# Recognizing a glycine-rich loop in a DUF1579 protein

Y121 of the target, a DUF1579 domain-containing protein from the Terrabacteria group, offers an aromatic ring and a hydroxyl at the entrance to an unusual loop. After it come P122 and a run of glycines, G123 to G126, where a binder meets mostly bare backbone. The neighboring strands carry residues such as Q43, F80 and E128.

The target sequence is: MTDLQSLDRLVGTWQISGGAEGTVTYEWMEGGYFLIQRVQLMQHGQEVKGIEIIGHLKPFGEEPSHDIKSRYYDTMGNTFDYVYEMEGDTLIIWAGEKGSNTYFKGAFSSDGNTNTGAWTYPGGGGYESSMRRIAAVGGMTNG

The starting binder, an antibody Fv, is: VH: EVQLQESGPSLVKPSQTLSLTCSVTGVTDKYYLLNWIRKFPGNKFEYMGYIIFFEPPGYNPSLKSRISFTRDTSKNQFYLKLNSVTTEDTATYYCAINLDNIWGAGTTVTVSS VL: DVVMTQSPVSLPVSLGDQASISCRSSQSLLNSFGDNLLHWFLQKPGQSPKLLIYKASNRHSGVPDRFSGSGSGTDFTFKISRVEAEDLGVYFCFQIRQFPYTFGGGTKLEIK

Here is the predicted structure of the unmutated complex.
């Protein structure tokens, strides 16, 4: 059992609400070694769009990294690094490095169709952030 | 050691744009929150807003559309612009790293004819 | 906006006295992680504000143990067990639960 497979519960399309609003999709890249996130959100009246590639970093011929790492590429040409982990039903995303003062923590519902949590800013502020799996009749579509 | 230094004009005329710079040195974590805060005469603080790397800047609604933040990451500098100033914008302006950390020394700006 | 009501406005003390400062918020500052998102700062004349207590009750590194904070939700208290001359200045609370973040009106601690 691999820690990367714990992220399978993210697969699908989600409606994001709270401090940012819009959609996020997750799908496995062919081969199953990387999860691809596509983002289209509005926050503070500005569009946030981009792609994030999530997985273990493995230089050719070397062992994979211990942590699940990601890089987000936005439509303004910026790149941002994160570390993903799952503790039970809680998704944790550390900005930059594991243990960062900037992080998301959110818990999946028992049916796996919502995740309710928050981003924490350095020093303890932040915003609430929730996602709900989109379906044709609510929560059942891969949309 | 983390250090912050605000710089800019000490006197600005009404109706002009106030422009301030915050220079940051000594940070080892580039994923920090940069805040702008001002202190009016009489010891009243106002949180003006923030820049953080993964989202658009957040602005205090009390400043409406008069305020904007930008940055130059290659210089580790952060910029504040406040348009259409009045004498009520006379204050000491601070930048600060994170919500529980270090404030700069502050720069006093007087808005007067 | 969350309104922060801080009292007293001025607190005259003798050296060695206890000091107590109250801060109330118009909304709960308790987040979903169980933290009370309120900080206490001191600004001495001519200096930058400096953090004393974070998340209502935690002393910042290097802050003497005569400083303490308590409270939860909407009602918070900052205390100095024995005031020293170096403690004089203006104390304020700062809520970071809800944007825009807001400050209390300040409490001037002075010798009387």
């Amino acid at each position: 059992m691999t820690d990367l497979q714990s992220l399978d519960r993210l697969v699908g399309t989600w409606q994001i609400s709270g401090g940012a609003e819009g959609t996020v999709t997750y799908e496995w890249m062919e081969g199953g070694y990387f999860l691809i996130q596509r983002v289209q959100l509005m926050q503070h009246g500005q569009e946030v769009k981009g792609i994030e590639i999530i997985g273990h970093l493995k230089p050719f011929g070397e062992e994979p990294s211990h942590d699940i790492k990601s890089r987000y590429y936005d439509t303004m040409g910026n790149t941002f690094d994160y570390v993903y982990e799952m503790e039970g039903d809680t998704l944790i995303i550390w900005a930059g490095e594991k243990g960062s003062n900037t992080y998301f923590k959110g818990a999946f519902s028992s049916d796996g169709n919502t995740n309710t949590g928050a981003w924490t800013y350095p020093g303890g502020g932040g915003y609430e952030s929730s996602m709900r799996r989109i379906a044709a009749v609510g929560g059942m579509t891969n949309g | 050691e983390v250090q912050l230094q605000e710089s800019g004009p000490s006197l600005v005329k009404p109706s002009q744009t106030l422009s301030l710079t915050c220079s940051v040195t000594g940070v080892t974590d580039k994923y920090y929150l940069l805040n702008w805060i001002r202190k009016f005469p009489g010891n009243k603080f106002e949180y003006m807003g923030y820049i953080i790397f993964f989202e658009p800047p957040g602005y205090n609604p009390s400043l409406k559309s008069r305020i904007s933040f930008t940055r130059d990451t290659s210089k580790n500098q952060f910029y504040l612009k406040l348009n259409s100033v009045t004498t009520e914008d006379t204050a000491t302006y601070y930048c600060a790293i994170n919500l529980d950390n270090i404030w700069g020394a502050g720069t006093t700006v007087t808005v007067s004819s | 906006d969350v309104v922060m009501t801080q009292s007293p406005v001025s607190l005259p003390v003798s050296l060695g006295d206890q000091a107590s400062i109250s801060c109330r918020s118009s909304q709960s500052l308790l987040n979903s992680f169980g933290d009370n998102l309120l900080h206490w700062f001191l600004q001495k004349p001519g200096q930058s504000p400096k953090l004393l207590i974070y998340k209502a009750s935690n002393r910042h590194s290097g802050v003497p143990d005569r400083f303490s904070g308590s409270g939860s939700g909407t009602d918070f208290t900052f205390k100095i067990s024995r005031v020293e001359a170096e403690d004089l200045g203006v104390y304020f609370c700062f809520q970071i639960r809800q944007f825009p973040y807001t400050f209390g009106g300040g409490t001037k601690l002075e010798i009387k």

Residues are numbered sequentially along each chain, without an antibody numbering scheme. All structures and binding outcomes here are computed predictions, not measurements.

Initially, heavy-chain L33, Y50, I52 and E55 surround target Y121, while CDR-H3 and the light chain line the glycine loop. Each variant is made from the baseline, the best design so far, and compared with it.

## Heavy-chain L99N with light-chain L37Q and Y101R

One would expect this variant to bind the target more weakly than the baseline. Heavy-chain L99, in CDR-H3, makes a main-chain hydrogen bond with target P122; asparagine bonds to the backbone of target G123 and G124 instead. Light-chain Q37 gives up the leucine's packing against target G124, and light-chain R101 loses the tyrosine's bond to the backbone of target G126.

Polar side chains can suit exposed backbone, but here the new bonds apparently fail to repay the losses. No single swap can be blamed, and none is kept.

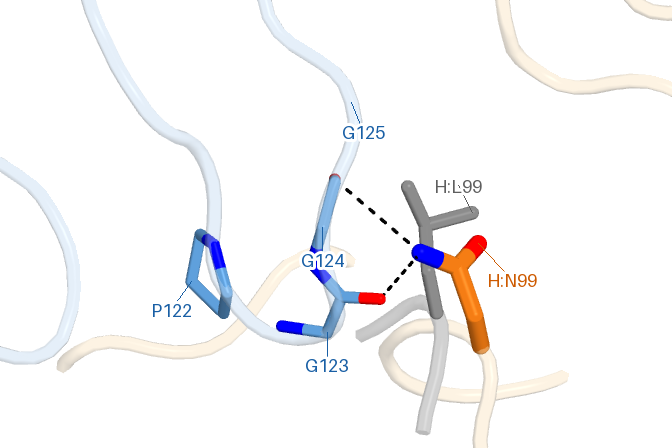
Heavy-chain L99N beside target P122 to G125, with the old side chain gray, the new one orange and target residues blue. These views use one predicted model apiece and draw its polar contacts as dashes; the text follows the consensus of the predictions, so the two can differ.

## Light-chain I96P

With I96P in place, the binder is predicted to outbind the baseline. The isoleucine in CDR-L3 lies against target G124 and G125. Proline keeps the G124 contact and adds a main-chain hydrogen bond with G125, while light-chain Y101 also settles against that glycine.

Proline's ring restricts its own backbone, and it may hold CDR-L3 in a shape that complements the target loop. This variant becomes the baseline.

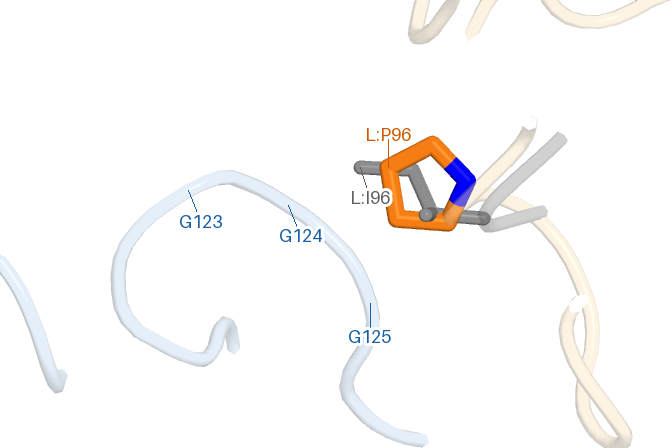
Light-chain I96P beside target G123, G124 and G125.

## Light-chain F33N, L37V and R97H

In the model, this variant engages the target more strongly than the baseline does. In CDR-L1, F33 rests on target Y103 and K105, whereas asparagine hydrogen-bonds to the K105 backbone. The shorter V37 leaves target G124 and only grazes G125. In CDR-L3, R97 began in a salt bridge with target E128 but hardly reaches it in the baseline; histidine packs against it.

Light-chain P96 shifts its main-chain bond from target G125 to G126, and heavy-chain L99 gains contact with G125. The benefit may come from this resettling as much as from any one side chain. All three swaps are carried forward.

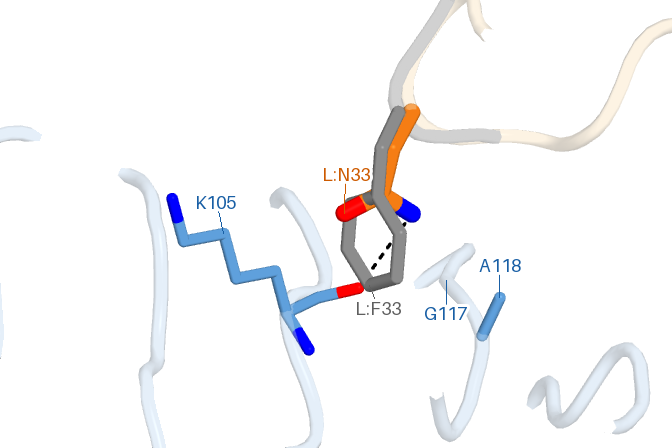
Light-chain F33N near target K105, G117 and A118, with the old binder laid onto the new pose.

## Light-chain P96T

The P96T variant is expected to bind far more weakly than the baseline. Proline sits against target G125 and bonds to the G126 backbone, but threonine merely brushes the loop. Heavy-chain L99 also loses its hold on target Y121 and P122.

Because this swap stands alone, the cost traces to position 96. A hydroxyl seems a poor substitute for the ring's shape and rigidity. Proline stays.

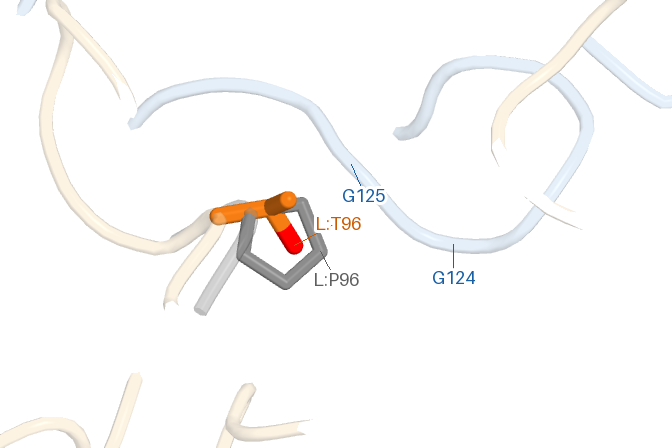
Light-chain P96T beside target G124 and G125.

## Heavy-chain G58A

With G58A in place, the binder is predicted to underperform the baseline. The added methyl group turns a glancing approach to target H44 into real packing, and heavy-chain E55 and P56 also gain contact with H44. However, heavy-chain P57 loses its backbone bond to target Q46, and heavy-chain L99 comes away from target Y121 and G125.

The methyl may displace CDR-H2 enough to trade contacts elsewhere for local ones. Glycine is retained.

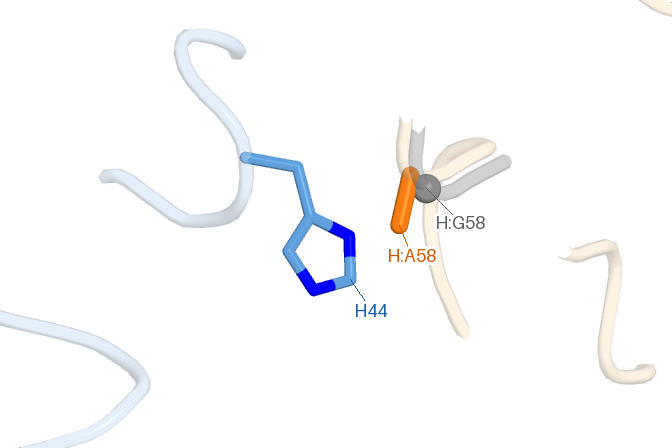
Heavy-chain G58A beside target H44.

## Heavy-chain Y32W

The modelled Y32W variant engages the target about as strongly as the baseline does. Both tyrosine and tryptophan only skim target P122 from this CDR-H1 position, so the larger ring seems to find no further surface to cover. The baseline is unchanged.

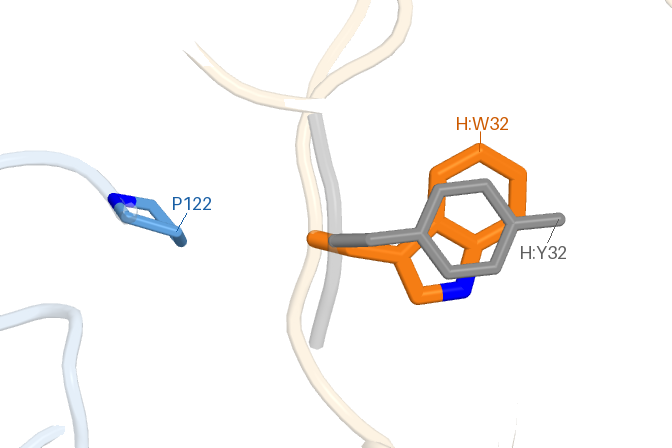
Heavy-chain Y32W near target P122.

## Heavy-chain P56L and L99I

One would expect this pair of swaps to weaken binding relative to the baseline. P56, in CDR-H2, fits against target Q46 and V48; leucine keeps only Q46. L99 touches target Y121, G124 and G125 and bonds to the P122 backbone, whereas isoleucine makes no lasting contact. Heavy-chain F53 and F54 also leave target F80.

Isoleucine branches closer to the backbone than leucine, which may hinder a close approach to the loop. Either swap could be responsible, and both are dropped.

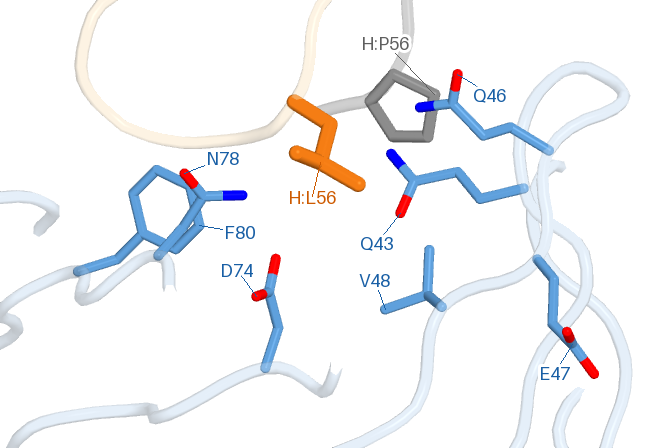
Heavy-chain P56L among target residues including Q43, Q46, V48 and F80.

## Heavy-chain L33V and Y50F with light-chain P96S

With these swaps in place, the binder is predicted to fall far below the baseline. Heavy-chain V33 still meets target Y121. Heavy-chain F50, lacking a hydroxyl, loses the hydrogen bonds to target H44 and Y121 and rests only against H44. Light-chain S96 bonds to the backbone of target G124 but abandons proline's contacts with G125 and G126.

Heavy-chain L99 again releases target Y121 and P122. The resemblance to light-chain P96T makes the missing proline a likely contributor, though its share is not isolated. The baseline stands.

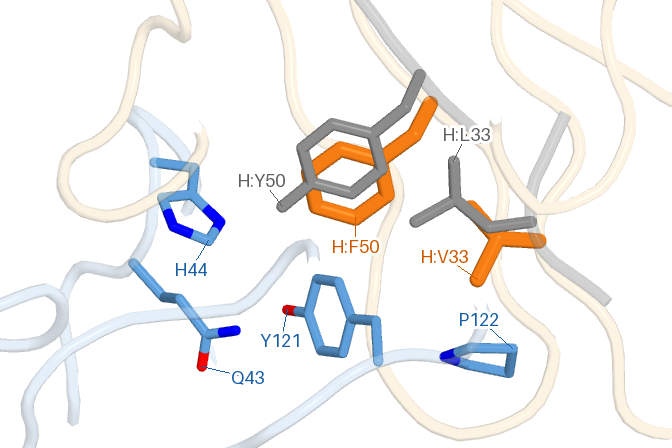
Heavy-chain Y50F and L33V near target Q43, H44, Y121 and P122.

## Heavy-chain P56T with light-chain S32R

In the model, this variant engages the target far less strongly than the baseline does. Heavy-chain T56 leaves target Q46 and V48 and lies loosely near D74, N78 and F80, while heavy-chain F53 and F54 lose target F80. In CDR-L1, S32 hydrogen-bonds to target E128 through both side chain and backbone. Arginine still lies against target T116, G117 and E128, but forms neither those bonds nor a salt bridge.

Opposite charges evidently need suitable geometry as well as proximity. Either swap may carry the cost, and neither is kept.

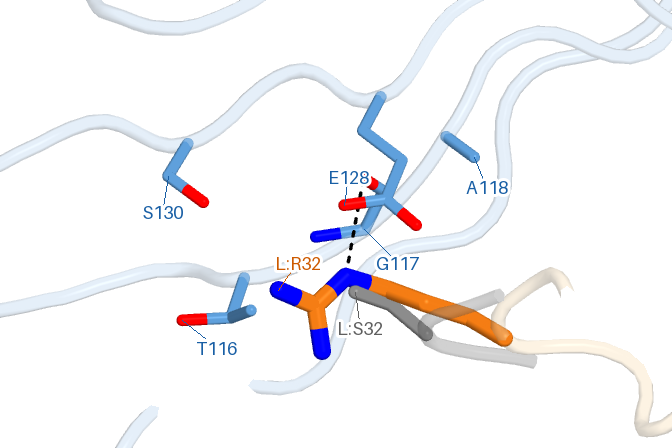
Light-chain S32R near target T116, G117, A118, E128 and S130.

## Heavy-chain Y31L and L34W

This variant is expected to bind the target more tightly than the baseline. In CDR-H1, Y31 lies against target G96, while leucine reaches target F80, a natural partner for a nonpolar side chain. Heavy-chain F54 moves off target T102 and onto Y72 and N78, and heavy-chain P56 gains target Q43.

Position 34 has no persistent target contact with either residue, so any effect there is presumably indirect. Better packing around target F80 is a plausible explanation, but the credit belongs to the pair, and both enter the baseline.

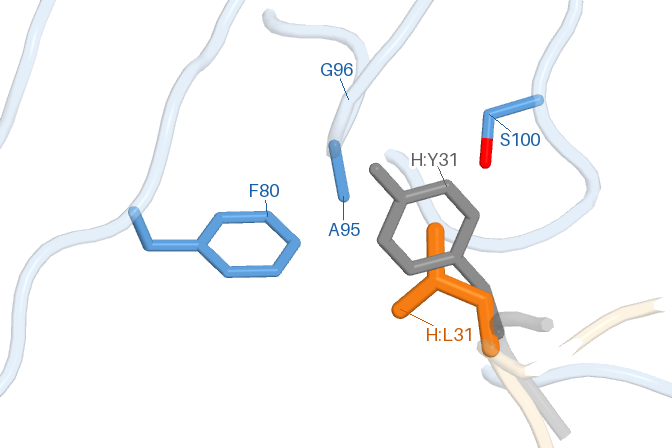
Heavy-chain Y31L near target F80, A95, G96 and S100.

## Heavy-chain Y32D and D100N with light-chain F99W

With these swaps in place, the binder is predicted to roughly match the baseline. Heavy-chain D32 loses a marginal touch on target P122, and heavy-chain N100 gives up target G123. Light-chain W99 rests against target H44, as the phenylalanine does.

Heavy-chain L99 also loses target Y121 and P122. The contacts do not explain why this costs so little, and they caution against blaming those losses alone in earlier variants. The swaps are not adopted.

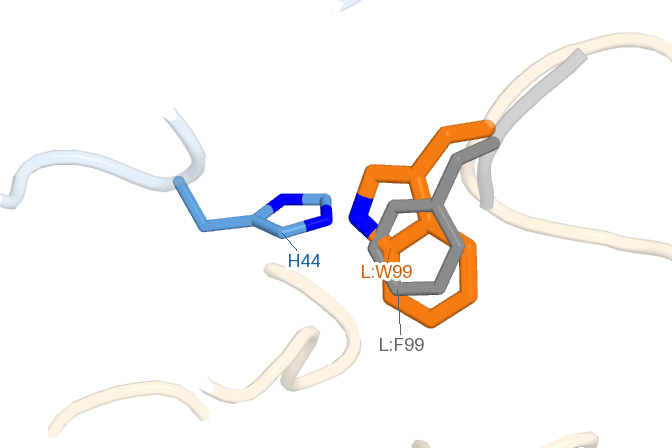
Light-chain F99W beside target H44.

## Heavy-chain L33E and N98Q with light-chain Y101F

The modelled variant engages the target far less strongly than the baseline does. Heavy-chain L33 covers target Y121, but glutamate shifts to P122, bringing a charge to a largely nonpolar spot. Heavy-chain Q98 loosens the asparagine's contact with target P122. Light-chain F101 has no hydroxyl to bond to the backbone of target G126.

The loop is thus loosened at both ends, which may explain the size of the drop without singling out a swap. All three are discarded.

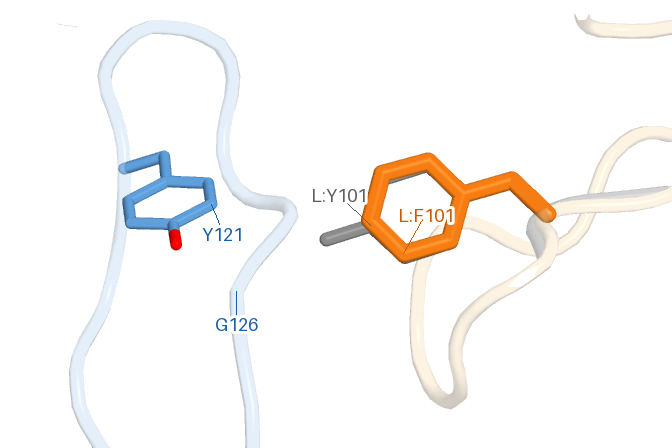
Light-chain Y101F near target Y121 and G126.

## Heavy-chain Y50D

One would expect the Y50D variant to bind about as tightly as the baseline. Tyrosine packs against and hydrogen-bonds to target H44 and Y121, while aspartate has no stable contact with the target.

No new contact accounts for this tolerance. The tyrosine apparently contributes less than its appearance suggests, which also weakens the case against heavy-chain Y50F earlier. With no gain, Y50 stays.

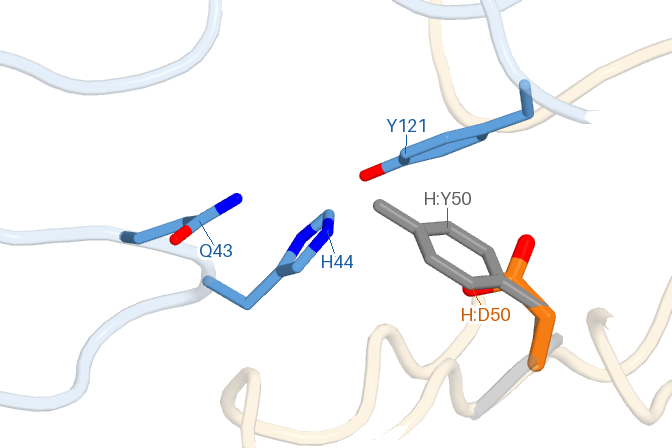
Heavy-chain Y50D near target Q43, H44 and Y121.

## Light-chain N31R and P96A

With this pair in place, the binder is predicted to underperform the baseline by a wide margin. In CDR-L1, N31 only skirts target A118 and E128. Arginine lies against A118, forms a salt bridge with E128 and bonds to the backbone of target G124 and G125. Meanwhile A96 loses proline's grip on target G125 and G126, and heavy-chain F54 leaves target Y72 and N78 for Y82, T102 and W119.

The arginine's attractive contacts do not rescue the variant. Loss of the proline is again the suspect, although N31R is untested alone. Neither swap is kept.

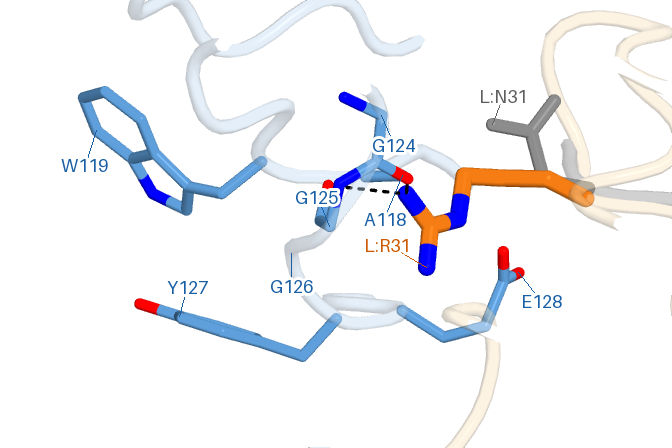
Light-chain N31R near target A118, W119 and G124 to E128.

## Heavy-chain L31M

In the model, the L31M variant engages the target about as strongly as the baseline does. Methionine preserves leucine's contact with target F80 and extends to A95. Either nonpolar side chain seems adequate, and leucine remains.

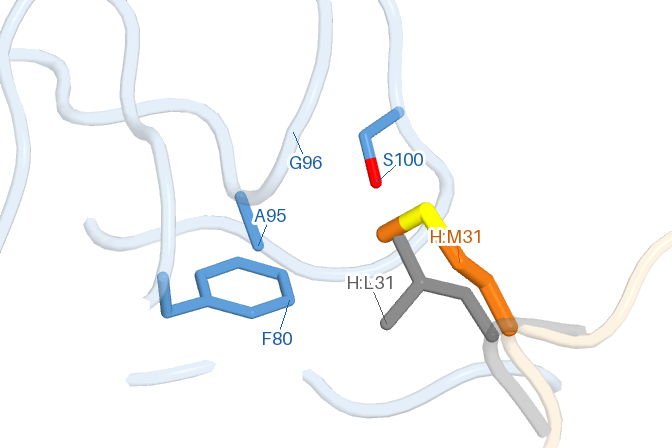
Heavy-chain L31M near target F80, A95, G96 and S100.

## The resulting design

The best design carries heavy-chain Y31L and L34W with light-chain F33N, L37V, I96P and R97H. It is predicted to bind far better than the starting antibody, and its interface is modelled with confidence.

Its sequence is: VH: EVQLQESGPSLVKPSQTLSLTCSVTGVTDKLYLWNWIRKFPGNKFEYMGYIIFFEPPGYNPSLKSRISFTRDTSKNQFYLKLNSVTTEDTATYYCAINLDNIWGAGTTVTVSS VL: DVVMTQSPVSLPVSLGDQASISCRSSQSLLNSNGDNVLHWFLQKPGQSPKLLIYKASNRHSGVPDRFSGSGSGTDFTFKISRVEAEDLGVYFCFQPHQFPYTFGGGTKLEIK

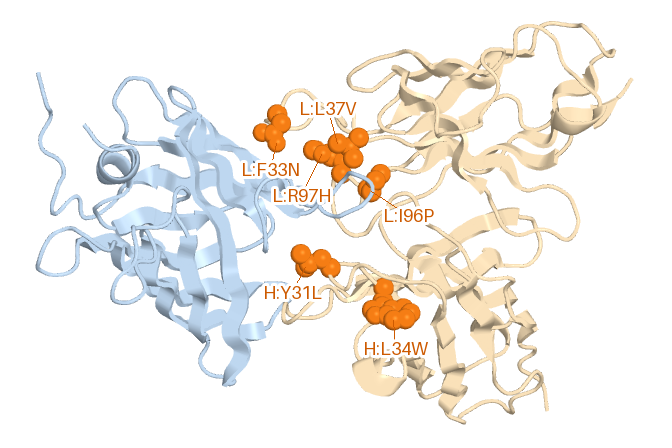
The final complex, with the target pale blue, the binder pale orange and side chains that differ from the start as orange spheres.

## What this target asks of a binder

The predictions favor a close fit to the backbone of the target's glycine loop. The clearest preference is proline at light-chain 96: it improves on isoleucine, and every variant that replaces it fares far worse. Around it, the favored design offers hydrogen-bond donors at light-chain H39 and Y101 to target G123 and G126, with heavy-chain L99 along the loop and nonpolar heavy-chain L33 and I52 against target Y121.

At target F80, the predictions favor leucine or methionine at heavy-chain 31, beside aromatic heavy-chain F53 and F54. Heavy-chain P56 fits target Q43, Q46 and V48, and glycine is preferred to alanine at heavy-chain 58. On the other flank, polar light-chain S32 and H97 meet target E128, and light-chain N33 bonds to the target K105 backbone. Apart from light-chain 96 and heavy-chain 58, these preferences rest largely on grouped swaps or modelled contacts.

Heavy-chain 32 and 50 appear tolerant. The predictions disfavor variants that replace heavy-chain P56 or L99, or light-chain Y101, though each was changed only alongside other swaps. Above all, they argue against trading the fit at the glycine loop for an extra hydrogen bond or salt bridge.